# Side-chain swaps in a nanobody against DinB

The target is damage-inducible protein DinB from Actinomycetota, possibly a single domain of it: MTISLETILRHMGWANQQIFSQMSHLPDEALGAYITNQEWHVAEILSHITRSADWYVYRISGRQVTETTMPTTMKDIKDLAKKLEKFDSELLELAKQSDRVIEVSRDGVITHWQAATILSQAVHHAIEHRCQAVTALEFKGYKAPDLDDYDVWGYELSTK

The starting nanobody is: QVQLQESGGGLVQAGGSLRLSCAASGRTSSLWNTGWYRQAPGKEREFVATIYDIGWLAYADSVKGRFTISRDNAKNTVYLQMNSLKPEDTAVYYCAARDKESVWGGRRGPPTPDYWGQGTQVTVSS

Co-folded model of the target and the binder:
């Protein structure tokens, strides 16, 4: 028996939902918050997290990406969270399959990756951009989600 | 597969106004956003303003309240109305756009345009 990717993928899905839910209580103007690069504002970051999860599912399973739009109000964040919940669930189901080599064609270049590598990248990517979004909110003076509220320790306790 | 052509640059006195145009051709329906960057002599290229395909707008802090970005969908043209111009606004202004294809996937780097125009000079004299 080996330690699998399932726990970390379940945590990712839970943490994504926690941060999107907490952010949905902020004023719409918070979607414009950024750290140093004004093009990396919170709306773009949250859309990017969601689009990337969709893209990772596409790369492993071959099902086509879906339409994901830029959120312009906090109400839109709730719709985005529903899409992300679905994509994160799909990543979890893919992790239950045997590992295999995936051919990735991007910008005219073909590369080959283990499915486990792509799933691992999905987890790291979501962590990095959740932190980026929280930091942008804090930098602009909004009450941001506390990163300690959605760590792996809290996730494990929440499943009892 | 998208070409961008700027126009409208020139010489203007401080306090004046200028309107830049960016005509897009090719597969323009594939664009995620279209906007403007500028580069002053000896400085790095910097973000100015952008309009997303859904109509949402974003501006650099240095130009908020003075510049307005807009779009004419029938002409596939994006405009930058520049009011209350200052000598510090002197730069080559570039139209730039991101393709929807490049916004998919797990890129970690900052948003970077896929298409660039040739640039148009704006000079603001004191």
């Amino acid at each position: 028996m080996t330690i699998s990717l399932e726990t970390i993928l379940r945590h990712m899905g839970w943490a994504n939902q926690q941060i999107f839910s907490q952010m949905s209580h902020l004023p719409d103007e918070a979607l414009g918050a950024y750290i140093t690069n004004q093009e990396w504002h919170v709306a773009e970051i949250l859309s990017h997290i969601t689009r990337s999860a969709d893209w990772y599912v596409y790369r492993i399973s071959g099902r086509q990406v879906t339409e994901t739009t830029m959120p312009t109000t906090m109400k839109d964040i709730k719709d985005l969270a529903k899409k992300l919940e679905k994509f994160d669930s799909e990543l979890l189901e893919l992790a239950k399959q045997s590992d295999r080599v995936i051919e990735v064609s991007r910008d005219g270049v073909i590369t080959h990756w283990q499915a486990a590598t792509i799933l691992s990248q999905a987890v790291h990517h979501a962590i990095e951009h959740r932190c980026q979004a929280v930091t942008a909110l804090e930098f602009k003076g909004y009450k941001a989600p506390d990163l300690d509220d959605y760590d792996v320790w809290g996730y494990e306790l929440s499943t009892k | 597969q998208v070409q961008l052509q700027e126009s409208g640059g020139g010489l203007v006195q401080a306090g004046g106004s200028l309107r830049l145009s960016c005509a897009a051709s090719g597969r323009t329906s594939s664009l995620w956003n279209t906007g403007w960057y500028r580069q002053a002599p000896g400085k790095e290229r910097e973000f100015v303003a952008t309009i997303y395909d859904i109509g949402w707008l974003a501006y650099a802090d240095s130009v908020k309240g003075r510049f307005t970005i807009s779009r004419d969908n029938a002409k596939n043209t994006v405009y930058l109305q520049m009011n209350s111009l200052k000598p510090e606004d002197t730069a080559v202004y570039y139209c730039a756009a991101r393709d929807k294809e490049s916004v998919w996937g797990g890129r970690r780097g900052p948003p970077t345009p896929d298409y660039w125009g040739q640039g148009t000079q704006v000079t603001v004299s004191s």

The site includes a DinB loop spanning Tyr34 to His41, a helix carrying Glu44, His48 and Arg51, a loop around Met70, the strand residue Arg106 and a helix around His125. The nanobody meets it with all three complementarity-determining regions (CDRs) and part of its framework. Numbering is sequential along each chain and follows no antibody scheme.

All structures and binding effects here are computed rather than measured. Each step is compared with the parent sequence, the best design up to that point.

## Step 1: W56F/W104F/R108S/P111G

Binder Trp56 rests against target Leu31, His41 and Met70, and Trp104 against target Arg51. Binder Arg108 pairs with target Glu128, while Pro111 touches target Glu39 and Trp40. Together, the swaps are predicted to be detrimental to binding. No reliable complex emerges, and the blame cannot be assigned to any one swap.

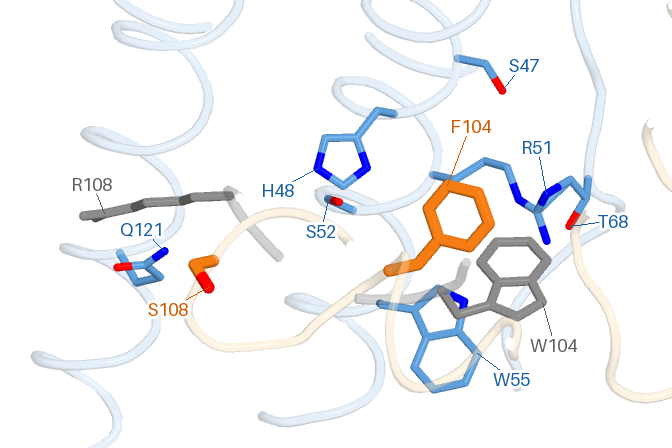
W104F and R108S are shown with old side chains in gray, new ones in orange and target residues, including His48, Arg51 and Trp55, in blue. Throughout, dashed lines are the polar contacts of just the one model drawn; the text follows the consensus of the predictions, so the two can differ.

## Step 2: G109E

Gly109 in CDR3 only grazes target Trp40. Predicted engagement wanes with glutamate here. The variant has no dependable placement, so contacts offer no explanation, although the loop may need glycine's flexibility.

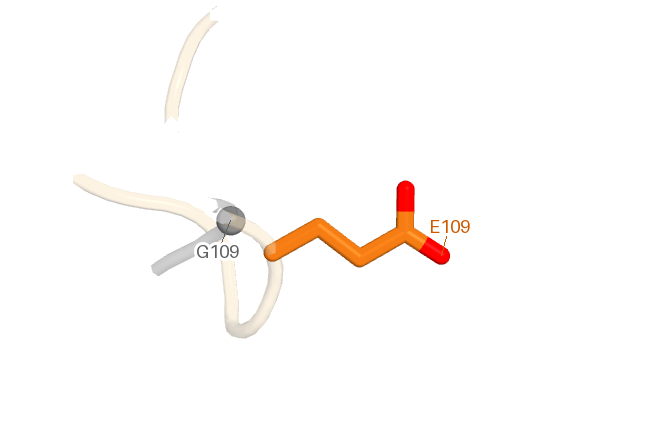
G109E is shown, with no target residue near enough to draw.

## Step 3: R98N

Arg98 in CDR3 forms a salt bridge with target Glu44. The asparagine variant is expected to bind more weakly than the parent sequence. Its position is uncertain, but a short, neutral amide probably cannot replace the charge pair.

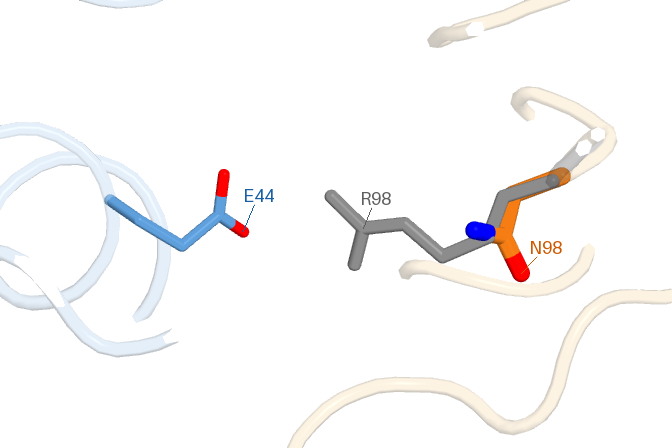
R98N is shown with target Glu44.

## Step 4: G106R

Binder Gly106, in CDR3, lightly brushes target residues including Ser52, Tyr56, Arg106 and His125. In the G106R variant, the modelled interaction is weakened. No trustworthy structure results; plausibly, arginine is too large for this enclosed spot and is repelled by target Arg106.

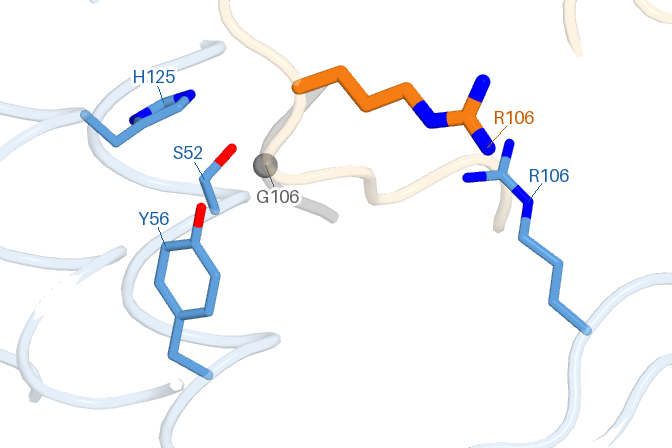
G106R is shown with target Ser52, Tyr56, Arg106 and His125.

## Step 5: Y52N

Tyr52 in CDR2 hydrogen-bonds to target His41 and Glu44 and lies against His41 and Met70. If Y52N is introduced, the prediction is impaired binding. The new contacts are unresolved. Asparagine can form hydrogen bonds, but it likely lacks the ring's reach and packing surface.

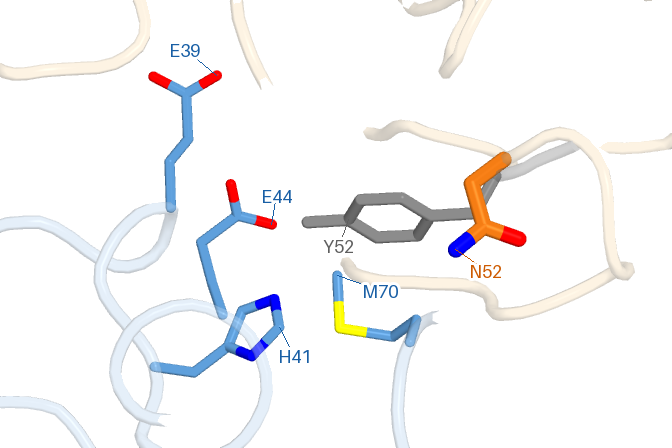
Y52N, overlaid on the parent's pose, is shown with target Glu39, His41, Glu44 and Met70.

## Step 6: W32F/S102D/R107N/G109Y

Trp32 in CDR1 contacts target Arg51, Thr69 and Met70. In CDR3, Ser102 has no lasting partner, Arg107 pairs with target Asp107, and Gly109 skims target Trp40. The combination is predicted to harm binding and yields no clear binding mode. Lost ring area or a lost salt bridge could contribute, but neither is tested alone.

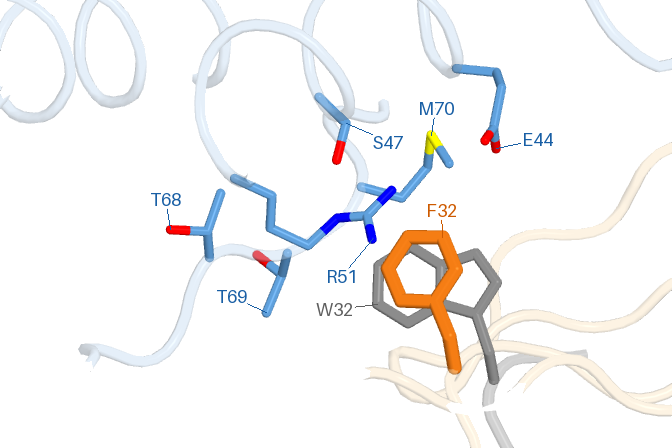
W32F is shown with target Glu44, Arg51, Thr69 and Met70.

## Step 7: W56V/R98A/V103W/R108Y

Binder Trp56 covers the patch around target Met70, and binder Val103 touches target Arg51. Binder Arg98 and Arg108 pair with target Glu44 and Glu128, respectively. Computed engagement declines, with no settled pose. Removing an aromatic ring and both charges is a plausible cause. The starting design remains the parent sequence.

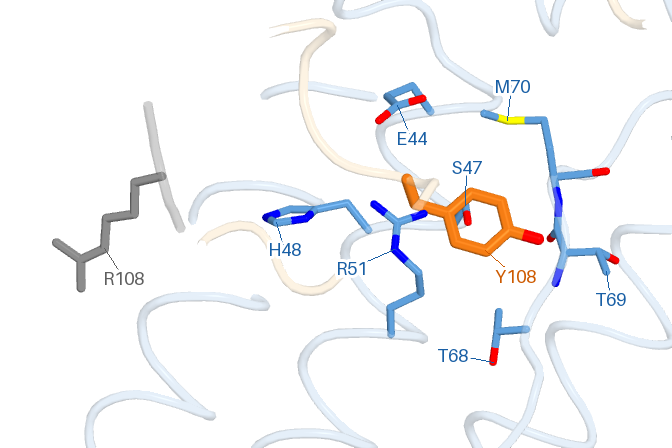
R108Y, overlaid on the parent's pose, is shown with target residues including Glu44, His48 and Arg51.

## Step 8: A58N

Ala58 in CDR2 makes no persistent contact with DinB. The asparagine variant is predicted to bind far more strongly and becomes the parent sequence.

Asn58 hydrogen-bonds to both the backbone and the side chain of target Gln38. The gain probably arises because an amide can satisfy polar groups that a methyl group cannot. Elsewhere, binder Trp32 gains a hydrogen bond to target Glu44, while binder Trp104 loses contacts with target Arg51 and Arg106.

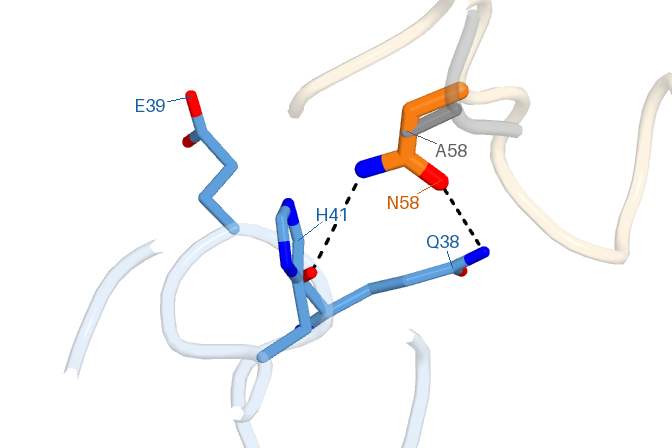
A58N is shown with target Gln38, Glu39 and His41.

## Step 9: R108H

In this parent, Arg108 of CDR3 leans on target Glu128. With histidine, the predicted interaction is weakened, so arginine stays.

His108 touches target His125, Glu128 and His129 and hydrogen-bonds to Glu128, while binder Tyr52 loses packing against target Glu44 and binder Lys100 loses a backbone bond to target Arg51. These contacts do not clearly explain the result: a busier local interface need not be a better one.

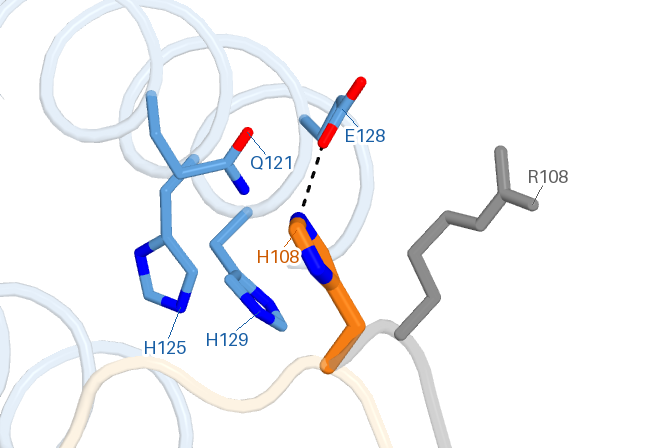
R108H is shown with target Gln121, His125, Glu128 and His129.

## Step 10: W56F

Trp56 in CDR2 nestles among target Leu31, His41, Ala43 and Met70. With W56F alone, the predicted verdict is severe impairment, and the swap is dropped. No reliable pose remains. Phenylalanine is still aromatic, which suggests that this patch needs the larger indole surface.

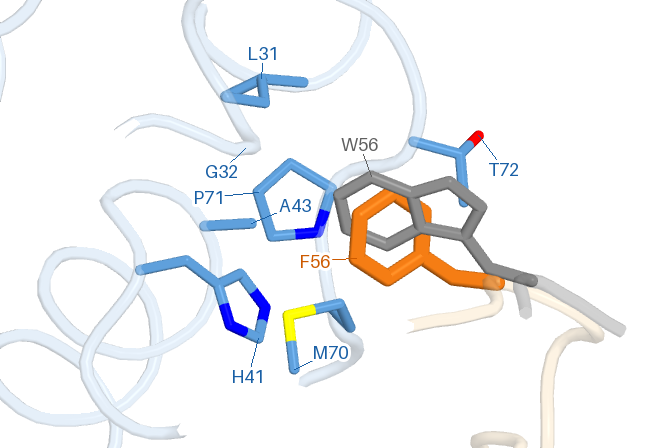
W56F is shown with target Leu31, His41, Ala43 and Met70.

## Step 11: I54S

Ile54 in CDR2 lies against target Met70 and Thr72. I54S is predicted to benefit binding and is carried forward.

Ser54 still touches target Met70 and now hydrogen-bonds to its backbone, as does binder Asp53. A small polar residue seems to suit this exposed backbone, even though hydrogen bonds from binder Tyr52 and Asn58 to the side chains of target Glu44 and Gln38 are lost.

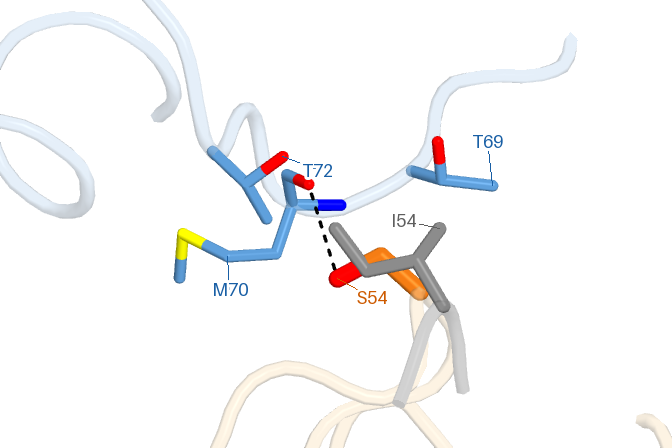
I54S is shown with target Thr69, Met70 and Thr72.

## Step 12: G105R

Gly105 in CDR3 makes glancing contact with target Ser52, Trp55, Tyr56 and Arg106. Modelled engagement persists essentially unchanged with arginine, and the parent sequence keeps glycine. Arg105 sits near the like charge of target Arg106, so the position apparently has room for a side chain, but this one finds no favorable partner.

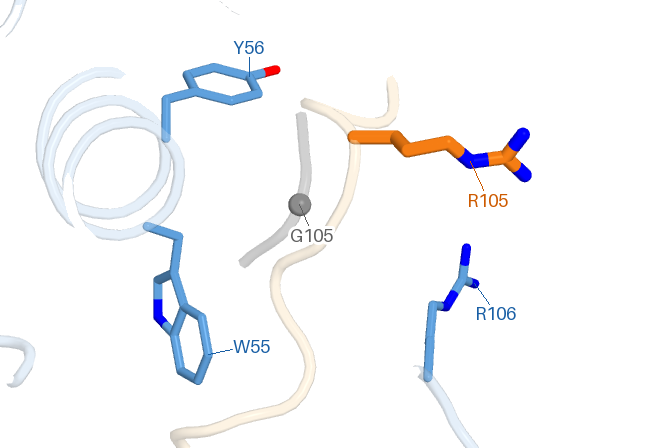
G105R is shown with target Trp55, Tyr56 and Arg106.

## Step 13: W56V

Binder Trp56 now spans target Leu31, His41, Ala43, Met70 and Thr72. The valine variant is expected to bind far more weakly and is set aside. It cannot be placed with confidence. Taken with W56F, this implies that hydrophobicity is insufficient without tryptophan's size and shape.

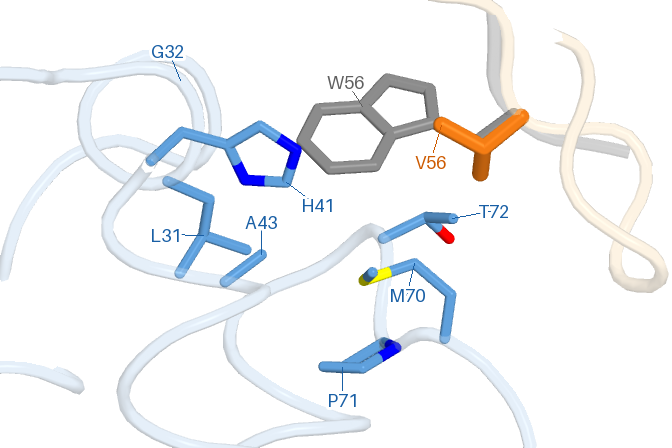
W56V, overlaid on the parent's pose, is shown with target Leu31, His41, Ala43 and Met70.

## Step 14: Y59L/V103L/G105D/P111A

Tyr59 in CDR2 and Val103 in CDR3 make backbone hydrogen bonds to target Gln38 and His48, respectively. Binder Gly105 lies near target Arg106, and binder Pro111 contacts target Glu39, Trp40 and Glu44. In this variant, the computed interaction is strengthened, and all four swaps are kept.

Leu59 and Leu103 preserve those backbone bonds, whereas Ala111 has no stable contact. Asp105 forms a salt bridge and a backbone hydrogen bond with target Arg106, and binder Tyr52 regains its bond to target Glu44. Charge complementarity is an attractive explanation, consistent with arginine bringing no gain at 105, but G105D is never tested alone.

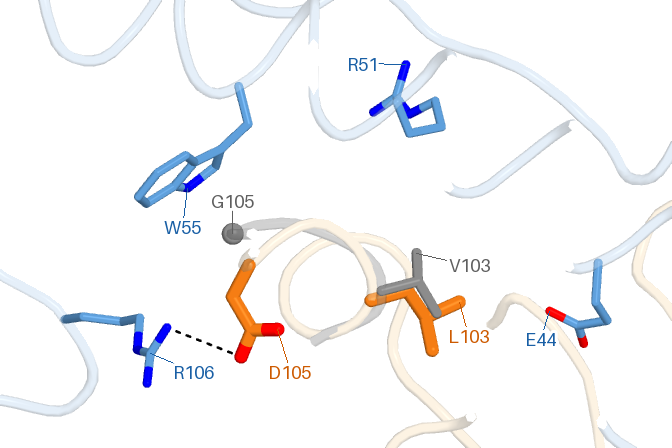
G105D and V103L are shown with target Glu44, Arg51, Trp55 and Arg106.

## Step 15: Y52F/S54F/D105P/R108A

Binder Tyr52 bonds to target His41 and Glu44, and Ser54 to the backbone of target Met70. Binder Asp105 pairs with target Arg106, while Arg108 makes backbone bonds to target Trp40 and Gln132. If these swaps are introduced, the prediction is a large loss of binding, so none is kept. No convincing complex is obtained. Stripping hydroxyls and charges while constraining CDR3 with proline may all contribute.

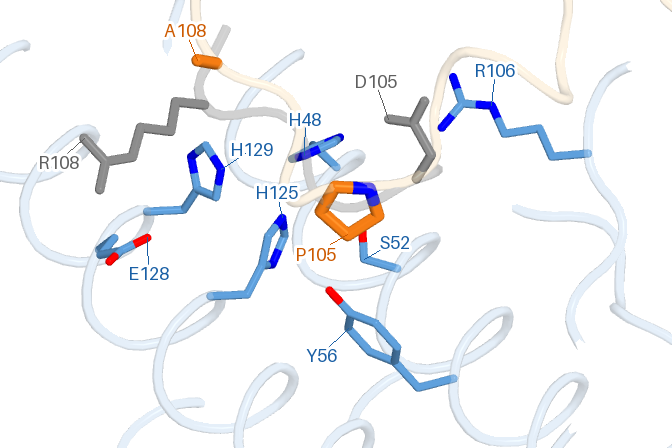
D105P and R108A are shown with target His48, Arg106, His125 and Glu128.

## What DinB wants from a binder

The best design is that of step 14, which carries I54S/A58N/Y59L/V103L/G105D/P111A. It has a confidently modelled interface and is predicted to bind far better than the start.

Its sequence is: QVQLQESGGGLVQAGGSLRLSCAASGRTSSLWNTGWYRQAPGKEREFVATIYDSGWLNLADSVKGRFTISRDNAKNTVYLQMNSLKPEDTAVYYCAARDKESLWDGRRGPATPDYWGQGTQVTVSS

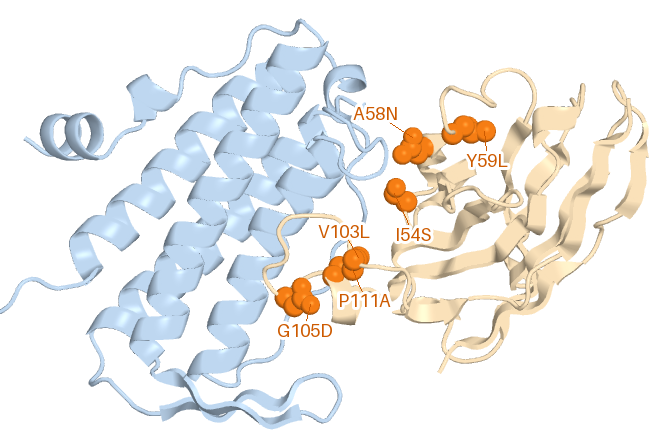
The final complex is shown with the target in pale blue, the binder in pale orange and side chains that differ from the start as orange spheres.

The predictions favor an interface anchored by CDR2. Binder position 56 calls for tryptophan against target Leu31, His41, Ala43 and Met70. Around it, the preferred residues are tyrosine at 52 for target His41 and Glu44, a small polar serine at 54 for the target Met70 backbone, and asparagine at 58 for target Gln38.

In CDR3, they favor arginine at 98 opposite target Glu44 and arginine over histidine at 108. Aspartate at 105 complements target Arg106, although its support comes only from a combined swap.

The changes they disfavor are shrinking binder Trp56, even to phenylalanine, replacing binder Tyr52 or Arg98 with asparagine, and exchanging the binder's glycines at 106 and 109 for arginine and glutamate, respectively.